The target is a profilin from Mortierellaceae.

Target sequence: MTWESQIDELTGTGKVLAAAFYGHKGDILATSPGVTVGPTEVEKLVAAFNDDSDAISNGLYLEGTKFQYINNKDGVLQARDKESKSGMVCVLTKQSILVGFCEDDRIDNCLEAVKKTGDSLRALGK

Starting minibinder sequence: SMTLLEILLMRLDIYRELIKASESPEERARLKRQRFRVRVEFAEAYRREMEREARRGGGAAANQ

Computed backbone of the complex, before any changes:
Amino acid sequence: MTWESQIDELTGTGKVLAAAFYGHKGDILATSPGVTVGPTEVEKLVAAFNDDSDAISNGLYLEGTKFQYINNKDGVLQARDKESKSGMVCVLTKQSILVGFCEDDRIDNCLEAVKKTGDSLRALGK
Amino acid sequence: SMTLLEILLMRLDIYRELIKASESPEERARLKRQRFRVRVEFAEAYRREMEREARRGGGAAANQ
Repeated sequence: MTWESQIDELTGTGKVLAAAFYGHKGDILATSPGVTVGPTEVEKLVAAFNDDSDAISNGLYLEGTKFQYINNKDGVLQARDKESKSGMVCVLTKQSILVGFCEDDRIDNCLEAVKKTGDSLRALGK
Repeated sequence: SMTLLEILLMRLDIYRELIKASESPEERARLKRQRFRVRVEFAEAYRREMEREARRGGGAAANQ
């Protein structure tokens, strides 16, 4: 099992348009081609798992796009941007943060796939 | 000649630069929608390519 193989499995479902794994400081572990999330954006995502007050007030940025925060429930963070019709789902694990992109009206399908991967990694201590 | 995947990646890069250079909120919004459409198209093409690679690696009987 590699970070790259997990990305391929996620995007292979058809439920996740693009995905990436980062370390908690924003270091790249693996990405789908064309994903350009910055280190500061990653750090703010990680911080939202501890305290979501900034995300609630100011949103979350990915690739320079502001996403409106929805919630962080059962360790799975959701956000959407209705203007571009995009959504994102995010899971924090011990070694990483997994970010998945989707269409905003299909975020529940994306959540199902991303959560399954996140639960698997958490069970392995990764 | 460029593959479809390479063309779509180049378009994502172009949109990223256009969004950075945009001074108009309305144009930035339009460009972000266009970039997202390209991402959807790329995802569909990429998934199809990965499915074809998996069949080839699994020793499918059909020629590739």

None of these binders has been made or assayed, and all structures and effects on binding are computed predictions.

## Step 1: Arg39Ile/Arg47Leu

Both substitutions lie in the binder's second helix. Arg39 forms a salt bridge with target Glu63 and a hydrogen bond to the backbone of target Gly34, while Arg47 rests against target Gly12. The pair is expected to reduce affinity greatly, and the starting design remains the parent. The variant cannot be placed reliably on the target. Losing the polar bonds of Arg39 is a plausible cause, although the two effects cannot be separated.

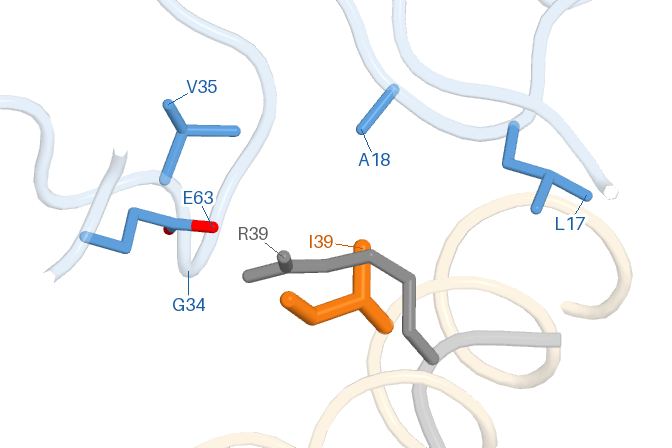
Arg39Ile laid onto the parent's pose near target Leu17, Gly34 and Glu63, with the old side chain gray, the new one orange and target residues blue. The close-ups each come from a single predicted structure, whose polar contacts are dashed; the description keeps to bonds found in a majority of the models.

## Step 2: Ala60Gly

Ala60, in the binder's C-terminal tail, has no persistent contact with the target. The substitution is predicted to be harmless but brings no gain, so it is not adopted. Glycine makes no lasting contact either, and a methyl group away from the interface probably matters little.

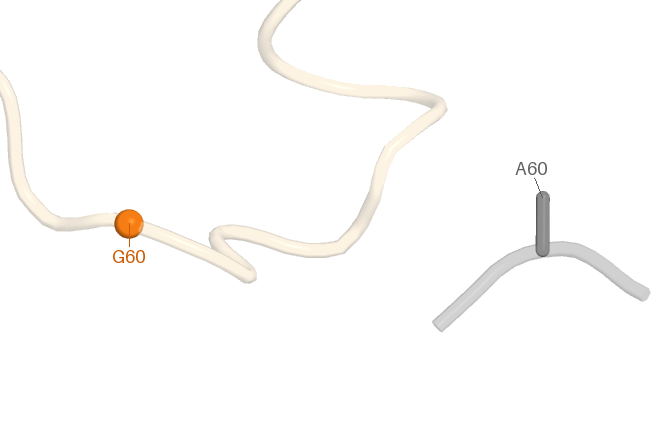
Ala60Gly, with the parent laid onto the new pose and no target residue close enough to draw.

## Step 3: Leu9Lys/Phe42Tyr

Leu9 in the binder's first helix and Phe42 in its second both lie against target Pro33. The variant is predicted to bind more weakly and is set aside. Its binding geometry is uncertain. A charged amine or an added hydroxyl may be a poor neighbor for the nonpolar proline ring.

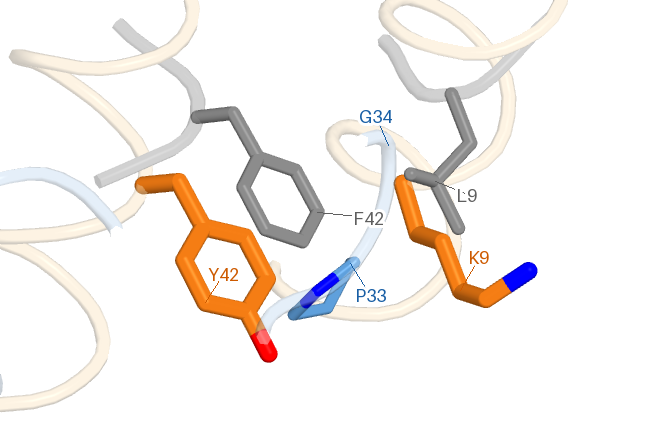
Leu9Lys/Phe42Tyr beside target Pro33 and Gly34.

## Step 4: Lys32Gln/Arg39Met

In the binder's second helix, Lys32 touches target Thr65, and Arg39 bonds to target Gly34 and Glu63. Replacing both is predicted to destabilize the complex severely, and the parent stands. No dependable pose emerges. Methionine is long and flexible but cannot reproduce arginine's polar bonds, which may account for much of the loss.

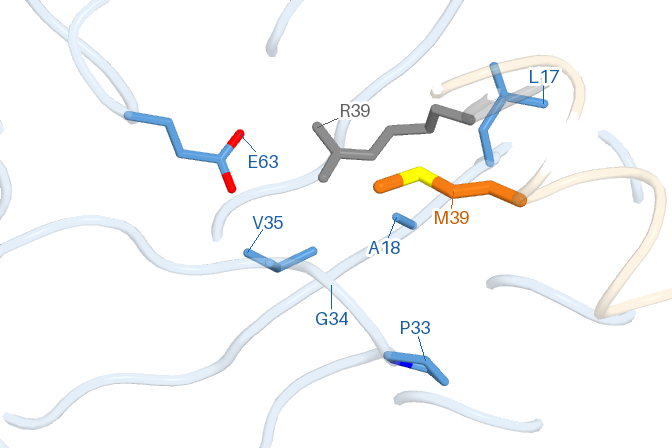
Arg39Met near target Leu17, Gly34 and Glu63.

## Step 5: Ala29Met/Arg47His

These positions sit toward opposite ends of the binder's second helix, with Ala29 against target Glu83 and Arg47 against target Gly12. The combination is predicted to impair binding and is dropped. The modelled placement is too uncertain to show whether added bulk at 29 or a shorter side chain at 47 is responsible.

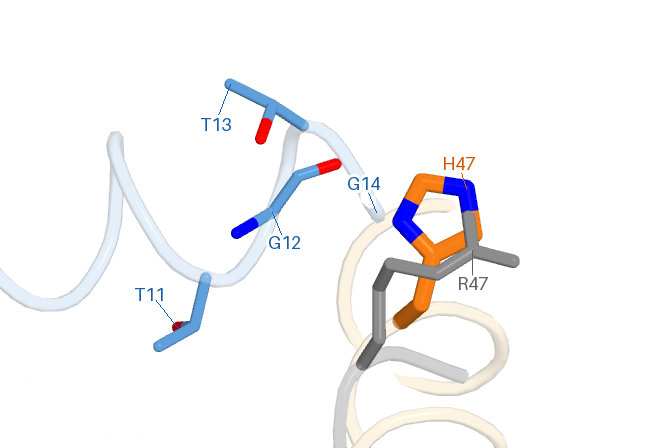
Arg47His near target Thr11, Gly12 and Gly14.

## Step 6: Ala29Val/Arg47Phe

The same binder residues, which touch target Glu83 and Gly12, now become a branched and an aromatic residue. A reduction in affinity is expected, so the parent is unchanged. Again there is no trustworthy pose. Valine favors helices less than alanine, and phenylalanine lacks arginine's flexibility and charge, so either could contribute.

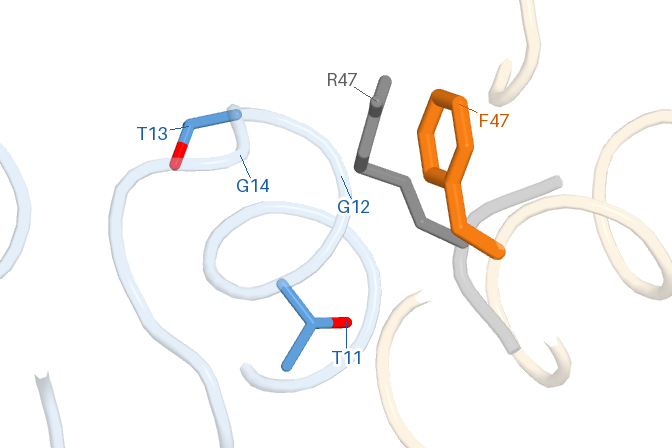
Arg47Phe near target Thr11, Gly12 and Gly14.

## Step 7: Tyr46Ala

Tyr46, in the binder's second helix, leans on target Pro33. Removing its ring is predicted to leave binding essentially unchanged, and the parent keeps tyrosine. Alanine makes no steady contact with the target. The lost contact appears dispensable, perhaps because binder Leu9 and Phe42 also cover the proline.

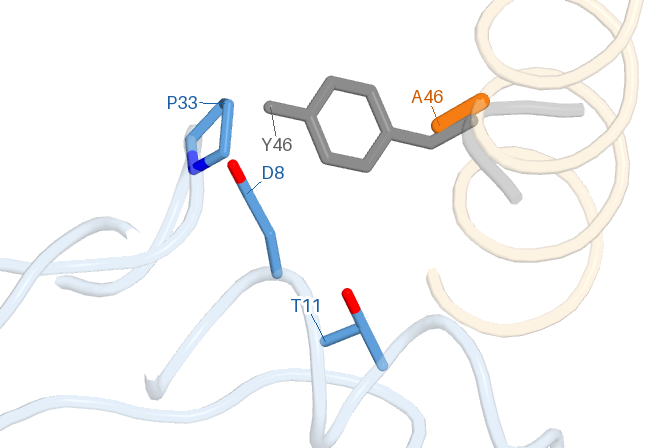
Tyr46Ala near target Asp8, Thr11 and Pro33.

## Step 8: Leu9Ala/Phe36His

Binder Leu9 touches target Pro33. Phe36, midway along the binder's second helix, sits among target Leu17, Lys85, Ser86, Cys102 and Glu103. Together the substitutions are predicted to be neutral, and neither is carried forward.

Ala9 still reaches the proline, while His36 hydrogen-bonds to target Ser86 and touches Glu103. Binder Lys32 gains a hydrogen bond to target Thr65, and binder Arg35 trades its backbone bond with target Glu63 for a salt bridge. Binder Arg33 leaves target Glu83 and Ser84. New polar bonds may offset the lost packing.

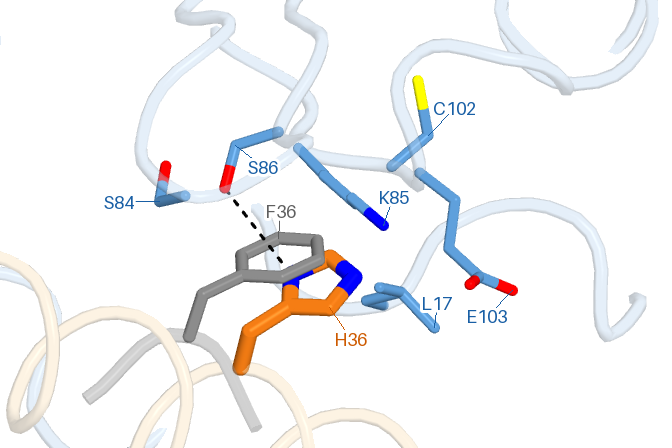
Phe36His among target Leu17, Lys85, Ser86, Cys102 and Glu103.

## Step 9: Arg35Thr

From the binder's second helix, Arg35 hydrogen-bonds to target Thr65 and the backbone of target Glu63. This substitution is predicted to be harmful and is not retained. Thr35 has no stable target contact, and binder Phe36, Tyr46 and Arg47 lose touch with target Lys85, Pro33 and Gly12, respectively. Binder Arg16 gains a bond to the target's Gly34 backbone. Threonine is probably too short to reach across, and its branching may also disturb the helix.

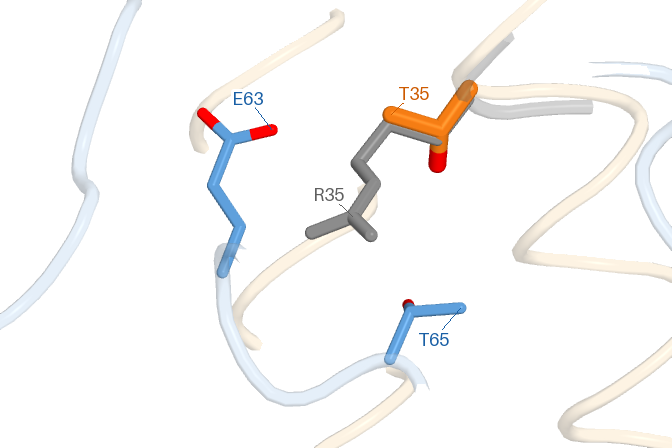
Arg35Thr opposite target Glu63 and Thr65.

## Step 10: Leu9Met/Arg39Val

Binder Leu9 contacts target Pro33, and binder Arg39 links target Gly34 and Glu63. The variant is predicted to bind far more weakly, leaving the parent in place. It has no well-defined position on the target. Methionine is a conservative replacement for leucine, so suspicion falls on valine, which has neither arginine's reach nor its charge.

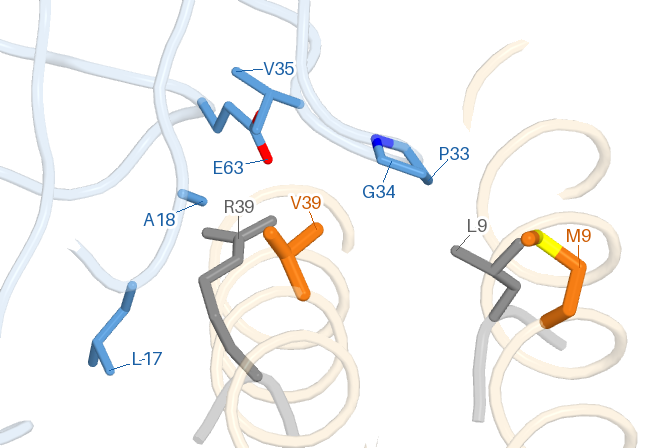
Leu9Met/Arg39Val near target Leu17, Pro33, Gly34 and Glu63.

## Step 11: Phe36Tyr

This substitution adds a hydroxyl to the binder ring that contacts target Leu17, Lys85, Ser86, Cys102 and Glu103. It is predicted to destabilize the complex and is discarded. Tyr36 retains only the Glu103 contact. Binder Arg33 leaves target Glu83 and Ser84, and binder Arg35 loses its bond to the target's Glu63 backbone, although binder Lys32 gains a salt bridge with target Glu83. Since the smaller histidine is tolerated in step 8, the likely difficulty is size rather than polarity.

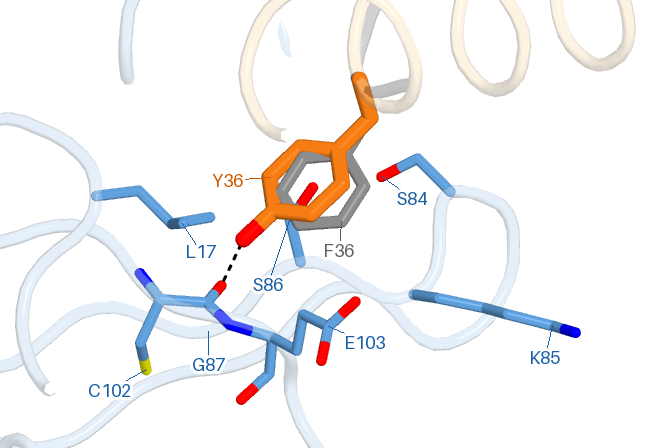
Phe36Tyr among target Leu17, Lys85, Ser86, Cys102 and Glu103.

## Step 12: Arg11Leu/Arg35His

Arg11, in the binder's first helix, has no lasting target contact, whereas Arg35 hydrogen-bonds to target Thr65 and the Glu63 backbone. The pair is expected to enhance affinity substantially, and this variant becomes the parent.

Leu11 stays off the interface, and His35 only grazes target Glu63. Binder Lys32 gains salt bridges with target Asp81 and Glu83, while binder Arg33 leaves Glu83 and approaches the like-charged target Lys85. The substituted residues' own contacts do not explain the gain. Removing charge from an arginine-rich binder may steady its helices or let it settle differently, but neither substitution can be credited alone.

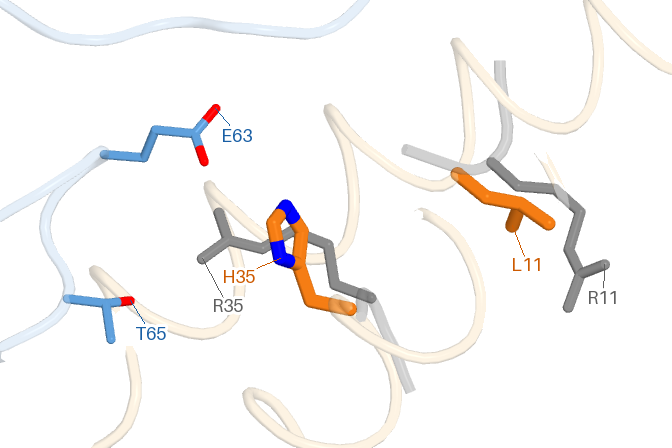
Arg11Leu/Arg35His, with target Glu63 and Thr65.

## Step 13: Arg39Tyr

In the new parent, binder Arg39 lies along target Leu17 as well as bonding to the Gly34 backbone and Glu63. Tyrosine here is predicted to impair binding severely, and arginine stays. Tyr39 touches target Ala18 and Gly34 and hydrogen-bonds to the Pro33 backbone, but the salt bridge is gone. Binder Leu9, Arg16 and Lys32 also lose contacts with target Pro33, Thr36 and Asp81, respectively. A rigid, neutral ring seems unable to replace arginine's link between the two target loops.

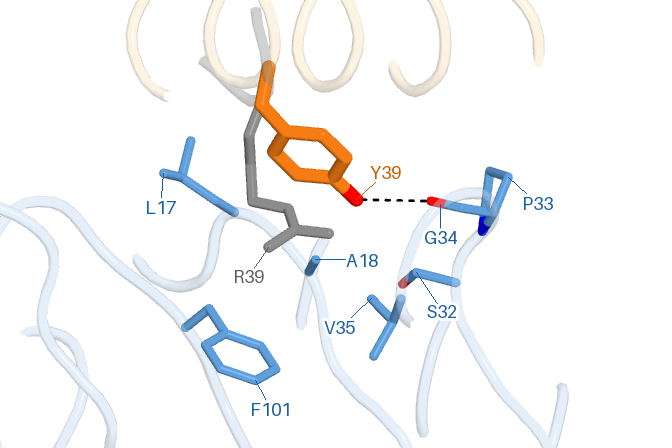
Arg39Tyr near target Ala18, Pro33 and Gly34.

## Step 14: Arg39Leu

Leucine now replaces the binder arginine that contacts target Leu17, Gly34 and Glu63. A large loss of affinity is expected, and the parent is retained. The variant finds no reliable pose. Leucine could in principle pack against target Leu17, so the result suggests that nonpolar contact alone is insufficient here.

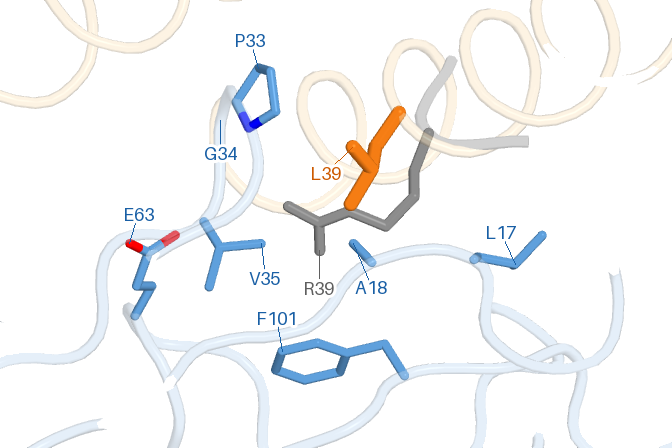
Arg39Leu near target Leu17, Gly34 and Glu63.

## Step 15: Arg16Leu

Arg16, in the binder's first helix, touches and hydrogen-bonds to target Thr36. The substitution is predicted to improve binding and joins the parent. Leu16 gives up that bond and rests against target Glu63. An exposed hydrogen bond may be worth little in competition with water, whereas leucine may help shield the salt bridge between that glutamate and binder Arg39.

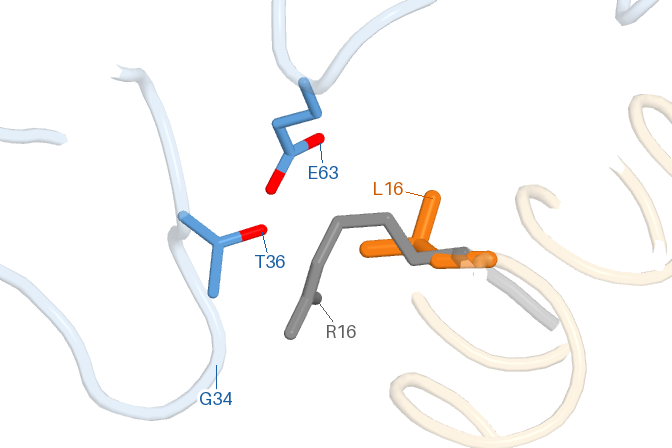
Arg16Leu near target Gly34, Thr36 and Glu63.

## Step 16: Arg39Ala

This substitution cuts binder Arg39, which contacts target Leu17, Gly34 and Glu63, back to a methyl group. It is predicted to be very harmful and is not adopted. The binder's placement becomes uncertain. Because alanine suits helices and is unlikely to clash, the loss most likely reflects the missing arginine interactions.

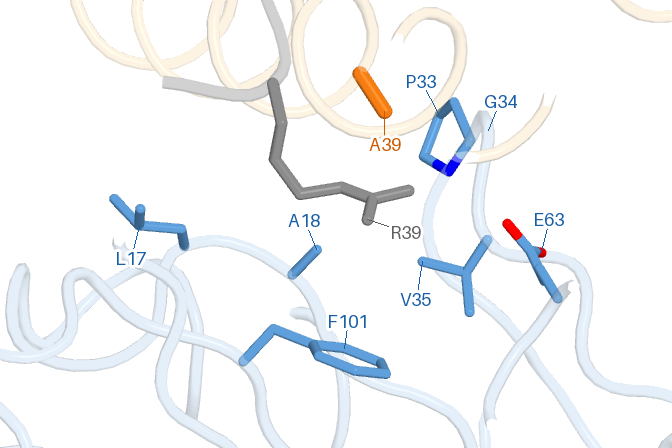
Arg39Ala near target Leu17, Gly34 and Glu63.

## Step 17: Ala29Met/Arg47Ile

In the current parent, binder Ala29 touches target Glu83, and binder Arg47 lies over target Gly12 and Gly14. The variant is predicted to bind more weakly, so both residues stay as they are. Met29 keeps the Glu83 contact, but Ile47 only brushes target Thr11 and Gly14. Glycines offer a flat surface that a long side chain may cover better than a branched one, though a cost from methionine cannot be excluded.

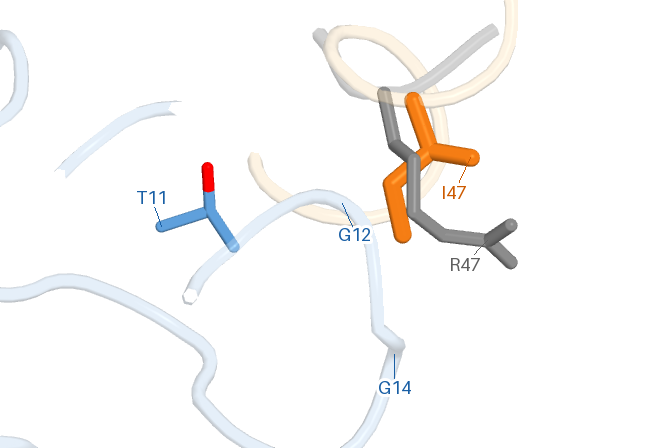
Arg47Ile near target Thr11, Gly12 and Gly14.

## Step 18: Arg39Lys/Arg47Leu

Binder Arg39 engages target Leu17, Gly34 and Glu63, while binder Arg47 covers target Gly12 and Gly14. This pair is predicted to destabilize the complex markedly and is not carried forward.

Lys39 preserves the salt bridge with target Glu63 but loses the Gly34 bond and the Leu17 contact. Leu47 makes only glancing contact with target Thr11 and Gly12, and binder Leu16 shifts from target Glu63 to Thr36. Charge alone seems insufficient at 39, where arginine's broad guanidinium can serve both loops at once, although Leu47 may share the blame.

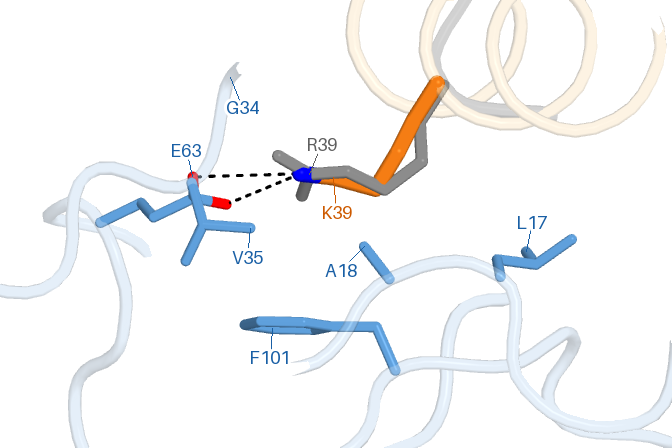
Arg39Lys near target Leu17, Gly34 and Glu63.

## Step 19: Lys32Ser/Phe36Gln

Binder Lys32 touches target Thr65 and forms salt bridges with Asp81 and Glu83. One helical turn away, binder Phe36 contacts target Leu17, Lys85, Ser86, Cys102 and Glu103. The pair is expected to enhance affinity, and the variant becomes the parent.

Ser32 gives up the salt bridges but hydrogen-bonds to target Thr65. Gln36 bonds to the backbones of target Lys85 and Cys102 and nestles against Lys85 and Ser86. Binder Leu16, Ile19 and Arg39 gain contacts with target Thr36, Gly64 and Ala18, respectively. The slimmer residues may allow a closer approach while satisfying polar groups that a phenyl ring only covers, but their contributions cannot be separated.

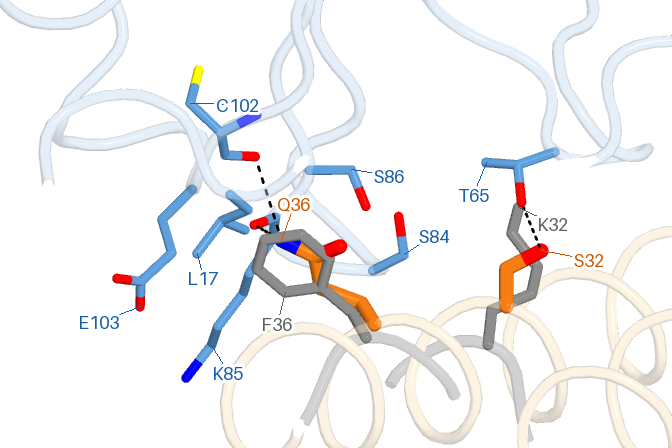
Lys32Ser/Phe36Gln with target Thr65, Lys85, Ser86 and Cys102.

## The resulting design and the target's preferences

The best design overall carries Arg11Leu/Arg16Leu/Lys32Ser/Arg35His/Phe36Gln. It is predicted to bind much more tightly than the starting design, with a confidently modelled interface.

Final sequence: SMTLLEILLMLLDIYLELIKASESPEERARLSRQHQRVRVEFAEAYRREMEREARRGGGAAANQ

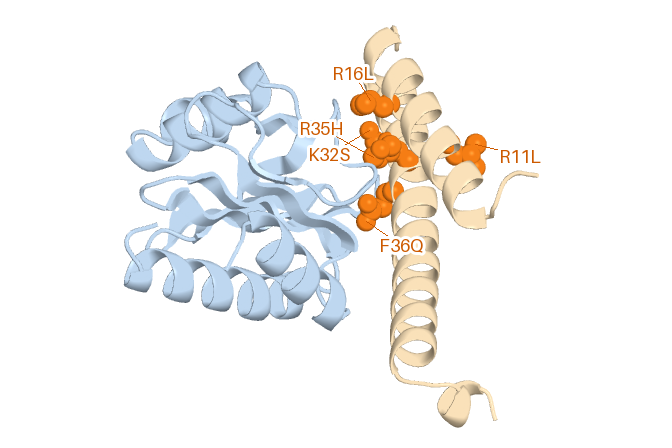
The whole final complex, with the target pale blue, the binder pale orange and side chains that differ from the start as orange spheres.

Above all, the predictions favor arginine at binder position 39, where it bridges the target's Gly34 backbone and Glu63 while lying along Leu17 and Ala18. Every variant lacking it is predicted to bind far more weakly, including the single substitutions to tyrosine, leucine and alanine.

At binder position 36, they favor a moderately sized side chain that can bond to the target's Lys85 and Cys102 backbones. Glutamine fills this role in combination with Ser32, which pairs with target Thr65, while tyrosine appears too large. Leucine is preferred to arginine at binder position 16, beside target Thr36 and Glu63. His35 is favored together with Leu11, for reasons the contacts leave unclear, whereas threonine at 35 is disfavored.

Nonpolar residues complete the modelled interface, with binder Val40 and Ala43 against target Leu17, and binder Leu9 and Phe42 against target Pro33. Making the latter pair more polar is predicted to impair binding, although binder Tyr46 appears expendable. At the edges, the predictions favor keeping binder Ala29 small and Arg47 long, with the caution that neither is ever substituted alone.